Scientist: The target is a TfoX/Sxy family protein from Caulobacteraceae: MAVSEDFLTSVQELLAFVPELRARRMFGGASLYSGDVIFALLVDDVLYLKSDEKNAPEFEAAGLEPFIFVNKAGDEAPMPYRRAPDSVWDDEEEARRWAALGLDAALRARAKKSR

The starting nanobody, numbered sequentially like the target, is: QVQLVESGGGLVQVGGSLRLSCVVSGSVSDIYDIGWYRQAPGKRREMVADIVGLILTNYAGSVKGRFTISRDNAKKTSYLQMNNVKPEDTGVYYCRLYYKEKYWGQGTQVTVSS

Predicted starting complex, target first:
Amino acid sequence: MAVSEDFLTSVQELLAFVPELRARRMFGGASLYSGDVIFALLVDDVLYLKSDEKNAPEFEAAGLEPFIFVNKAGDEAPMPYRRAPDSVWDDEEEARRWAALGLDAALRARAKKSR
Amino acid sequence: QVQLVESGGGLVQVGGSLRLSCVVSGSVSDIYDIGWYRQAPGKRREMVADIVGLILTNYAGSVKGRFTISRDNAKKTSYLQMNNVKPEDTGVYYCRLYYKEKYWGQGTQVTVSS
């Protein structure tokens, strides 16, 4: 498993304030949902939050890099997810603020699809 | 300049209700991260309720089910509806906005009497 059980448990505890929080294991990691809306990825024991053009400046100002998917052939593709800052682990207000950035981006993406 | 002005505080009887308002003015486009804190005499300021982003709301356990936070982003105003108030709800209530940085209002006094 590319995501340890301890890390998955820690993130679920960290983000327990998210309504209808669910985790889904997948090859190479796990996905986090609020209800049926995916807002985060766990890969190699790193938490990534959904990003979009609206929230990207916040991540960029904090120097937080995008998640890069690498396929079996070695091709790299940036995904619309960015690393959560380490501060979320030590500051509950930061955890809620950064999770909201990811959730809001996920909700915006869903709204575009439901036109 | 960002300013937060709370209003609606005052004297309320145990079991009664009170509605606080916080009007935000200045150069802000939204109040997506807005909350209410309170400070009783001799105690640290504590969170009462907040709204973070589009859907995250949180309440201190001591007020859950009795208080309701709301936000009207168009009016740049947050409300705290306080129902079934108790003596321990007495204190100065502060509005807090995060907009690039934290901003605080000057507070409004709430006094619960029996």

All structures and effects on binding here are computed predictions, not measurements.

What does D50N+L56I+N58M+R96N do in the binder?

Colleague: It is predicted to destabilize the complex greatly, so the starting design remains the incumbent. Binder Asp50 loses the charge that pairs with target Arg96, and binder Arg96 the charge that pairs with target Glu93. That may matter, but the variant has no reliable docked structure to show which replacement is responsible.

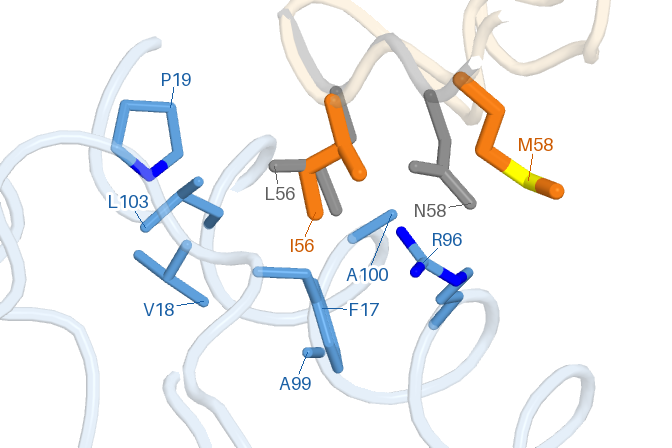
L56I and N58M near target Phe17, Pro19, Arg96 and Leu103, with old side chains gray, new ones orange and target residues blue. Dashes in these pictures mark polar contacts in a single prediction; a bond that most other predictions lack is treated as absent in the text.

Scientist: What about D50W+V52A+N58D?

Colleague: This variant is predicted to stabilize the complex greatly and becomes the incumbent. Binder Trp50 and Ala52 lie against target Arg96, whose salt bridge passes from binder position 50 to Asp58. The binder also shifts, so its Asp33 pairs with target Arg97 and its Tyr98 hydrogen-bonds to target Glu94.

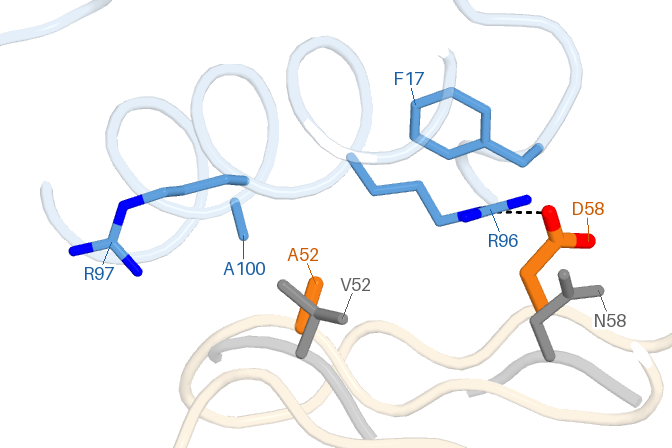
V52A and N58D with target Phe17, Arg96, Arg97 and Ala100.

Scientist: And R96K, in the binder's CDR3?

Colleague: It is predicted to destabilize the complex and is dropped. Lysine keeps the packing and salt bridge with target Glu93, but binder Lys102 loses its bridge to target Glu94. The cost may come from disturbing that neighboring charge pair, though the contacts leave this uncertain.

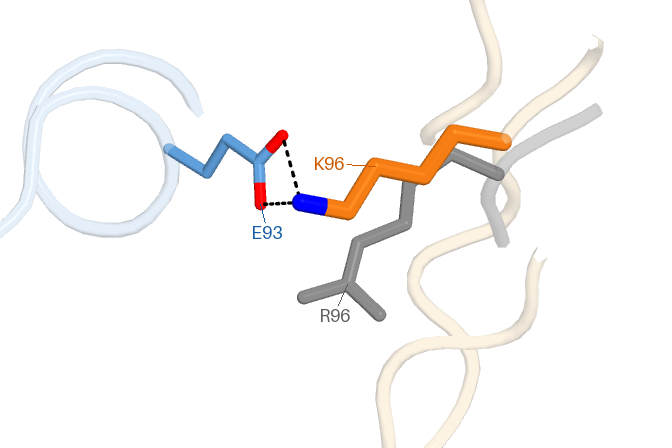
Binder R96K beside target Glu93.

Scientist: What happens with W50D alone?

Colleague: Strong destabilization is predicted, so Trp50 stays. Its ring rests against target Arg96, and with aspartate the binder cannot be placed reliably. A broad aromatic surface probably suits that arginine better than an opposite charge at this position.

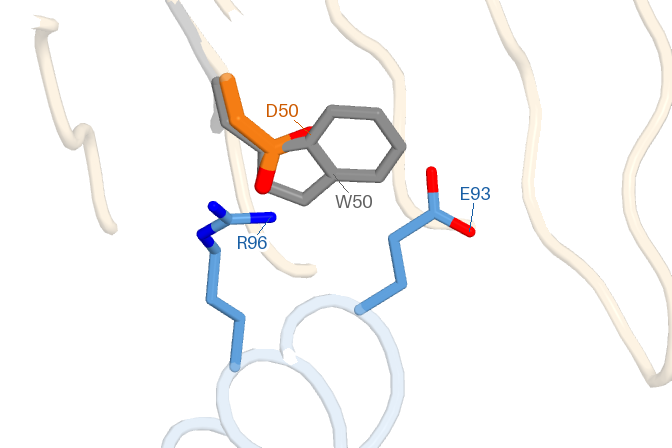
W50D laid onto the incumbent's pose, with target Glu93 and Arg96.

Scientist: How does D33Y+A52Y+Y98R+K102R fare?

Colleague: It is predicted to destabilize the complex severely. Binder Arg98 gives up tyrosine's hydrogen bond to target Glu94 and puts a positive charge near target Arg97. Binder Tyr33 cannot form a salt bridge with that arginine, and Arg102 lacks lysine's bridge to target Asp91. Poorer charge matching is a plausible cause.

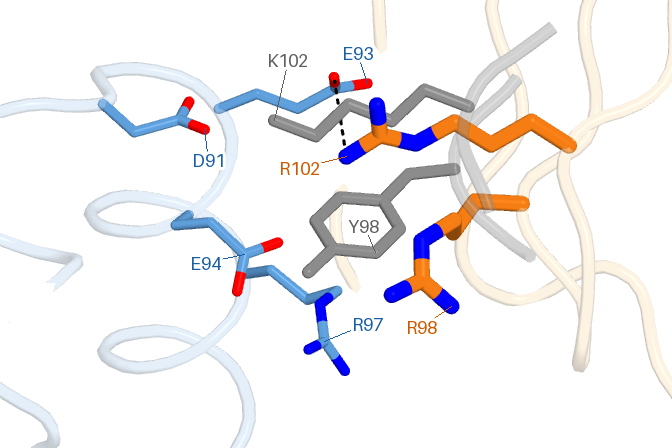
K102R and Y98R among target Asp91, Glu93, Glu94 and Arg97.

Scientist: And W50D+A52V+D58N+E101R?

Colleague: The prediction is a large destabilization. Binder Asp50 regains its salt bridge to target Arg96, but Val52 and Asn58 only graze that residue, and binder Arg101 finds no lasting partner. The binder moves, losing hydrogen bonds to target Glu93 and Glu94 and the bridge to target Arg97.

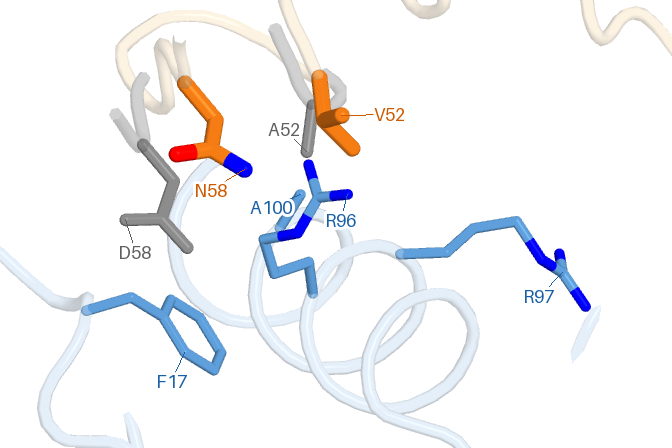
A52V and D58N near target Phe17, Arg96, Arg97 and Ala100.

Scientist: What about W50D+A52T+D58N+E101K?

Colleague: This too is predicted to destabilize the complex greatly. Binder Thr52 still meets target Arg96, but the tryptophan packing and Asp58 salt bridge are gone, and neither Asp50 nor Lys101 engages the target steadily. The result fits the cost of W50D alone, so it says little about threonine.

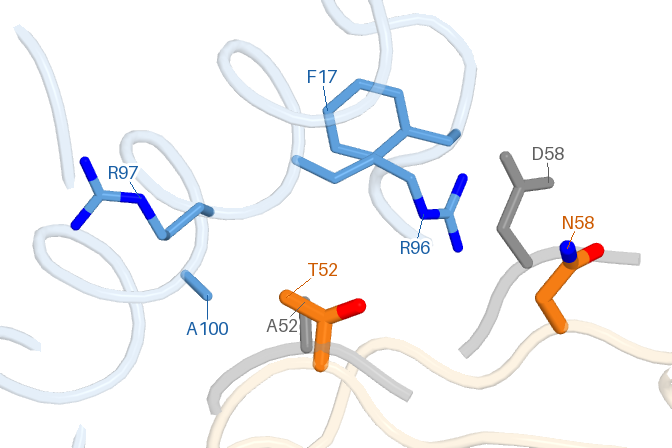
A52T and D58N with target Phe17, Arg96, Arg97 and Ala100.

Scientist: What does D33E+A52E+L54Y give?

Colleague: A strongly destabilized complex is predicted, with no dependable pose. In the incumbent, these positions meet target Arg97, Arg96 and Asp104, respectively. Every replacement is larger, so crowding is possible, though there are no new contacts to confirm it.

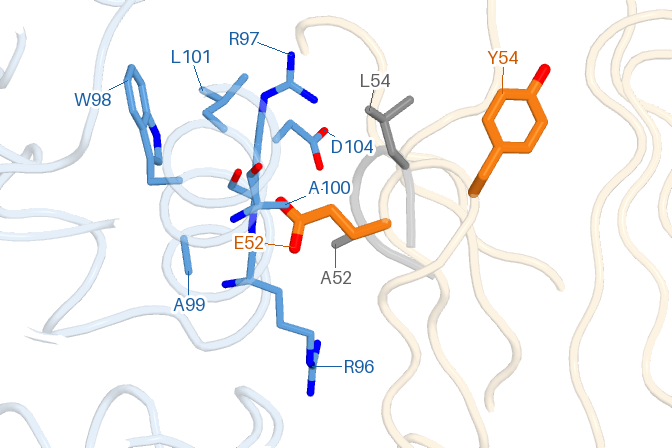
A52E and L54Y laid onto the incumbent's pose, near target Arg96, Arg97, Ala100 and Asp104.

Scientist: And L54H+D58W+Y98N+K102H?

Colleague: It is predicted to destabilize the complex heavily, and its docking is again uncertain. It removes the charges that link binder Asp58 to target Arg96 and binder Lys102 to target Asp91, Glu93 and Glu94, along with the binder's Tyr98 ring. Their separate costs are unknown.

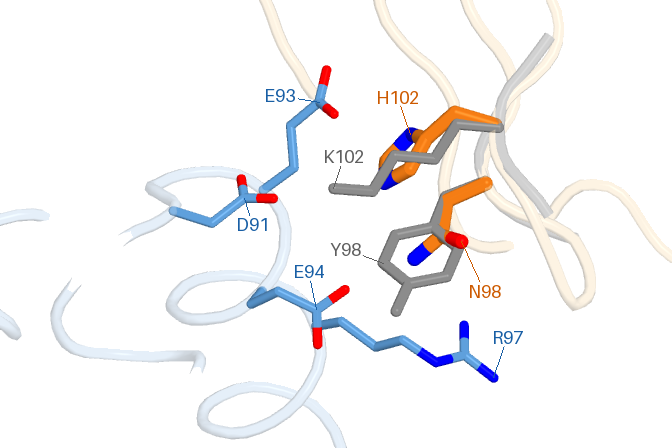
K102H and Y98N laid onto the incumbent's pose, with target Asp91, Glu93, Glu94 and Arg97.

Scientist: How about A52V by itself?

Colleague: That is predicted to destabilize the complex greatly, so Ala52 stays. Valine adds contact with target Ala100, yet the binder loses its Asp33 bridge to target Arg97, its Asp58 contact with target Phe17 and its Tyr98 hydrogen bond to target Glu94. The extra bulk may keep the rest of the surface from seating well.

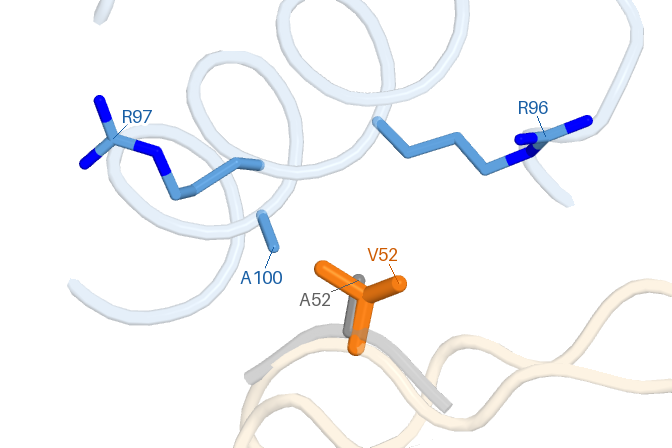
A52V against target Arg96, Arg97 and Ala100.

Scientist: What does D33K+L54T+D58Q+R96D do?

Colleague: It is predicted to destabilize the complex severely, and no trustworthy pose emerges. In the incumbent's arrangement, binder Lys33 would face target Arg97 and binder Asp96 would face target Glu93, turning two attractions into likely repulsions. Binder Gln58 also lacks the charge that paired with target Arg96.

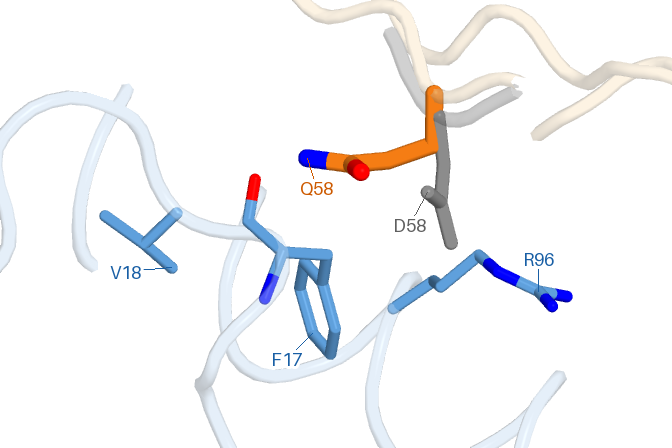
D58Q laid onto the incumbent's pose, with target Phe17, Val18 and Arg96.

Scientist: And D33L, in CDR1?

Colleague: It is predicted to stabilize the complex and is carried forward. Leucine trades the salt bridge to target Arg97 for packing against target Glu93, Arg96 and Arg97, while binder Tyr32 gains hydrogen bonds to the backbone of target Ala100 and Leu101. Binder Asp58 and Lys102 each lose a bridge too. Burying a charge means stripping away its water, so Asp33 may cost more than its pairing repays.

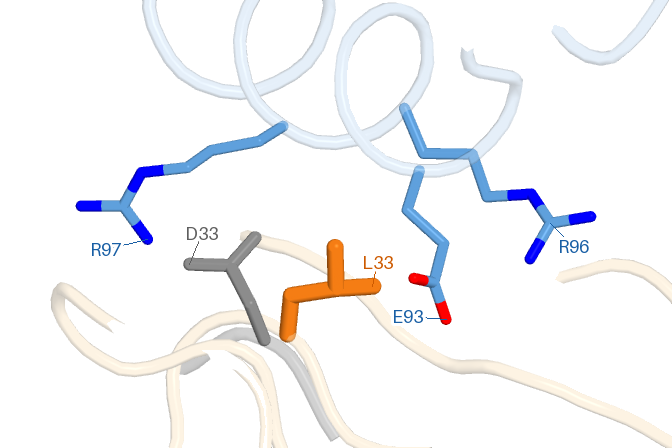
D33L with target Glu93, Arg96 and Arg97.

Scientist: How does L33V+L54F+D58E compare?

Colleague: Predicted stability is about the same, and the incumbent stays. Binder Val33 keeps only target Arg97 from among leucine's partners, and binder Glu58 merely brushes target Phe17, where aspartate rested against it. Binder Phe54 preserves the backbone hydrogen bond to target Asp104 and extends its packing to target Arg108. Gains and losses may cancel.

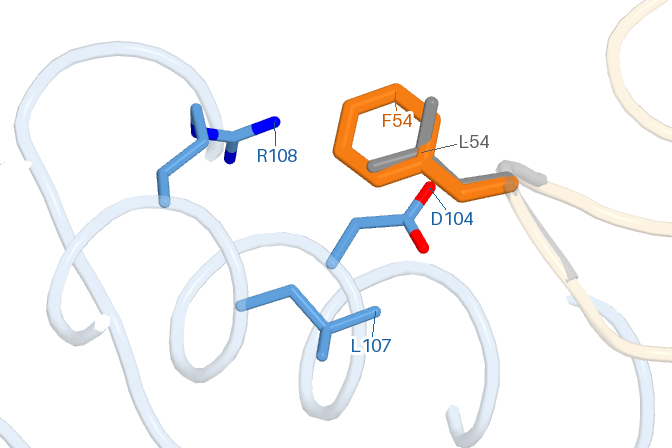
L54F beside target Asp104, Leu107 and Arg108.

Scientist: What about K100G?

Colleague: It is predicted to leave stability essentially unchanged and is not kept. Neither lysine nor glycine at this CDR3 position holds a lasting contact with the target here. Binder Tyr37 loses its hydrogen bond to target Glu93, apparently at little cost.

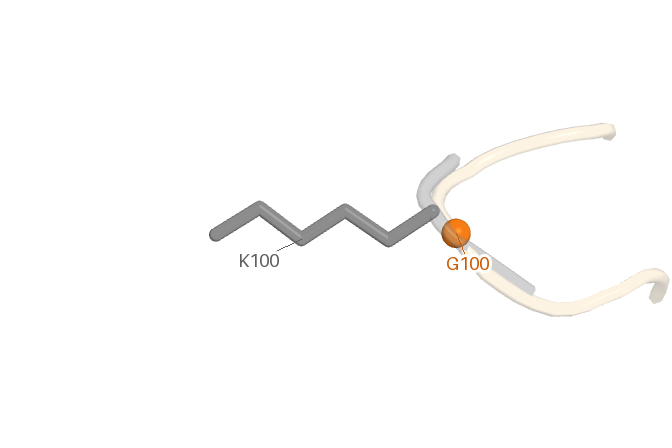
K100G in the binder, with no target residue close enough to be drawn.

Scientist: And T57I?

Colleague: The predicted effect is neutral, so the incumbent is unchanged. Binder Thr57, in CDR2, only skims target Phe17, and isoleucine has no consistent partner. There seems to be little interaction to lose.

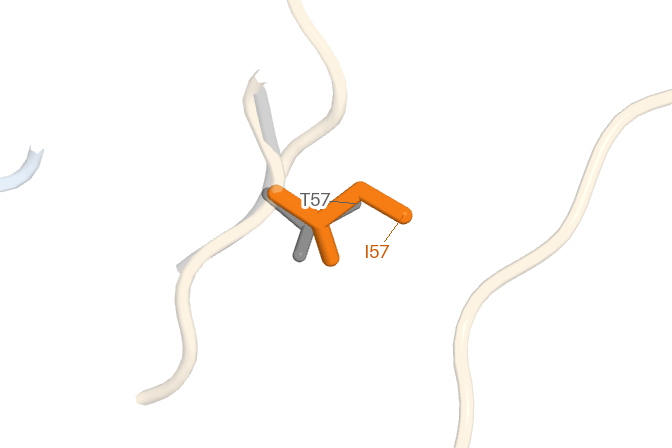
T57I in the binder, with no target residue near enough to appear.

Scientist: What happens with L33A+I34V+T57I+Y99N?

Colleague: This variant is predicted to stabilize the complex and takes over as the incumbent. Binder Asn99 makes a backbone hydrogen bond to target Arg97, where tyrosine had no steady contact. Binder Ala33 gives up leucine's packing and just grazes that arginine, while Val34 and Ile57 stay clear of the target. Binder Ala52 and Tyr98 now meet target Arg96, and target Glu94 exchanges its contacts with Tyr98 for a bridge to binder Lys102. A smaller residue at 33 may let its neighbors settle, but no single replacement can take the credit.

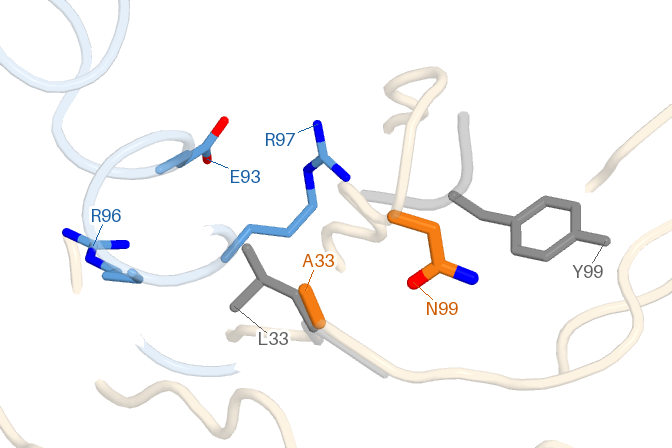
L33A and Y99N with target Glu93, Arg96 and Arg97.

Scientist: And R96H in the binder?

Colleague: No appreciable change in stability is predicted, so arginine stays. Histidine offers target Glu93 a hydrogen bond in place of packing and a salt bridge. Binder Lys102 loses its bridge to target Glu94, as it does with R96K, so that loss alone does not explain why lysine fares worse.

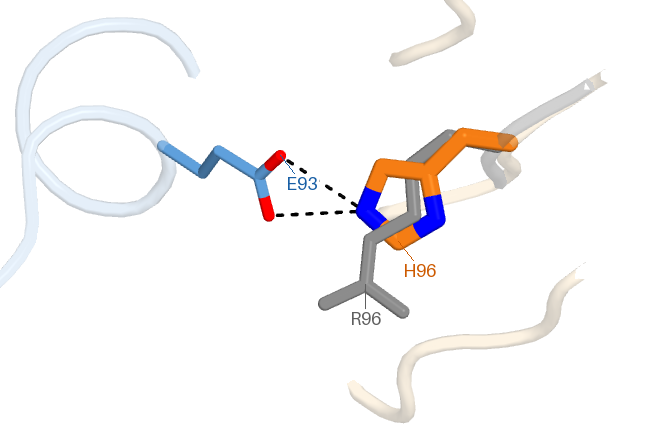
Binder R96H beside target Glu93.

Scientist: What does I55V+D58N+K100G+K102T give?

Colleague: It is predicted to destabilize the complex greatly. Binder Val55 still lies against target Leu103 and Leu107, and binder Asn58 gains contact with target Arg96. But binder Thr102 loses lysine's bridges to target Asp91, Glu93 and Glu94, and binder Gly100 no longer reaches target Glu58. Binder Tyr32 and Tyr37 lose hydrogen bonds as well. Leaving the acidic cluster without its lysine is a likely contributor.

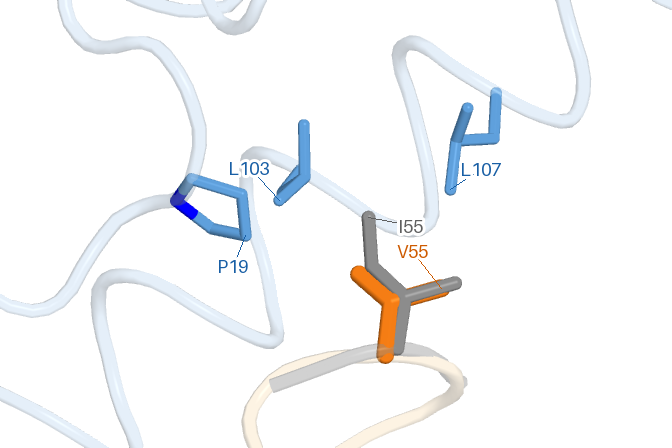
I55V near target Pro19, Leu103 and Leu107.

Scientist: How about L54I+I55L+Y98L?

Colleague: A large destabilization is predicted. Binder Ile54 keeps leucine's contacts, but binder Leu55 loses target Leu103 and binder Leu98 loses target Arg96. That arginine also parts from binder Tyr37 and Ala52, and binder Trp50 leaves target Phe17. The new side chains are all hydrophobic, which suggests that shape matters here too.

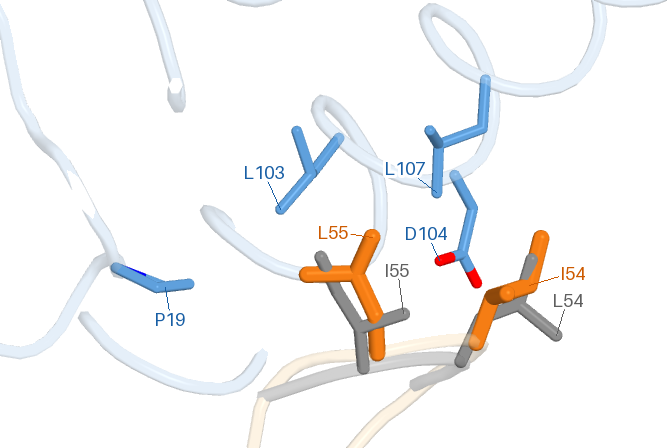
L54I and I55L with target Pro19, Leu103, Asp104 and Leu107.

Scientist: Which design is best overall?

Colleague: The incumbent, carrying D33A+I34V+D50W+V52A+T57I+N58D+Y99N, is predicted to form a far more stable complex than the starting nanobody. Its sequence is: QVQLVESGGGLVQVGGSLRLSCVVSGSVSDIYAVGWYRQAPGKRREMVAWIAGLILIDYAGSVKGRFTISRDNAKKTSYLQMNNVKPEDTGVYYCRLYNKEKYWGQGTQVTVSS

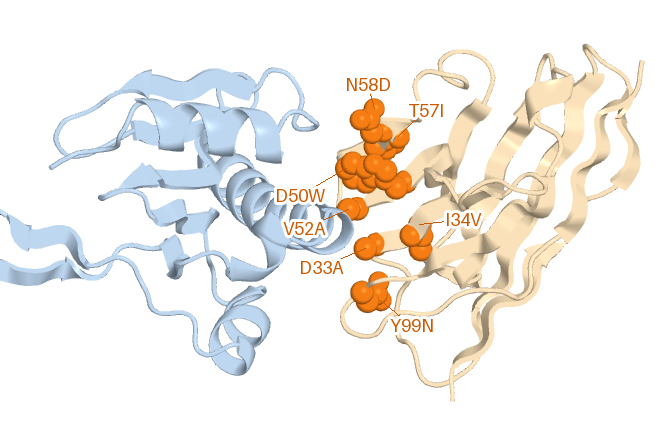
The final complex, with the target pale blue, the binder pale orange and side chains that differ from the start as orange spheres.

Scientist: What does this target want from a binder?

Colleague: The predictions favor surrounding target Arg96 with a broad ring at binder position 50 and a small residue at 52. Single replacements support both Trp50 and Ala52. Binder Tyr98 and framework Tyr37 join them, each reaching target Glu93 as well. At binder position 33, a small or medium nonpolar side chain is favored over aspartate.

On one side, the favored binder has hydrophobic Leu54, Ile55 and Leu56 covering the patch around target Phe17, Leu103 and Leu107, while its Tyr32 hydrogen-bonds to target Ala100, Leu101 and Asp104. On the other, binder Lys102 pairs with target Asp91, Glu93 and Glu94, and binder position 96 meets Glu93 with arginine or histidine.

The predictions argue against aspartate at binder position 50, added bulk at 52 and lysine at 96. Evidence from combined replacements also discourages removing binder Tyr98 or Lys102, or placing positive charge beside target Arg97.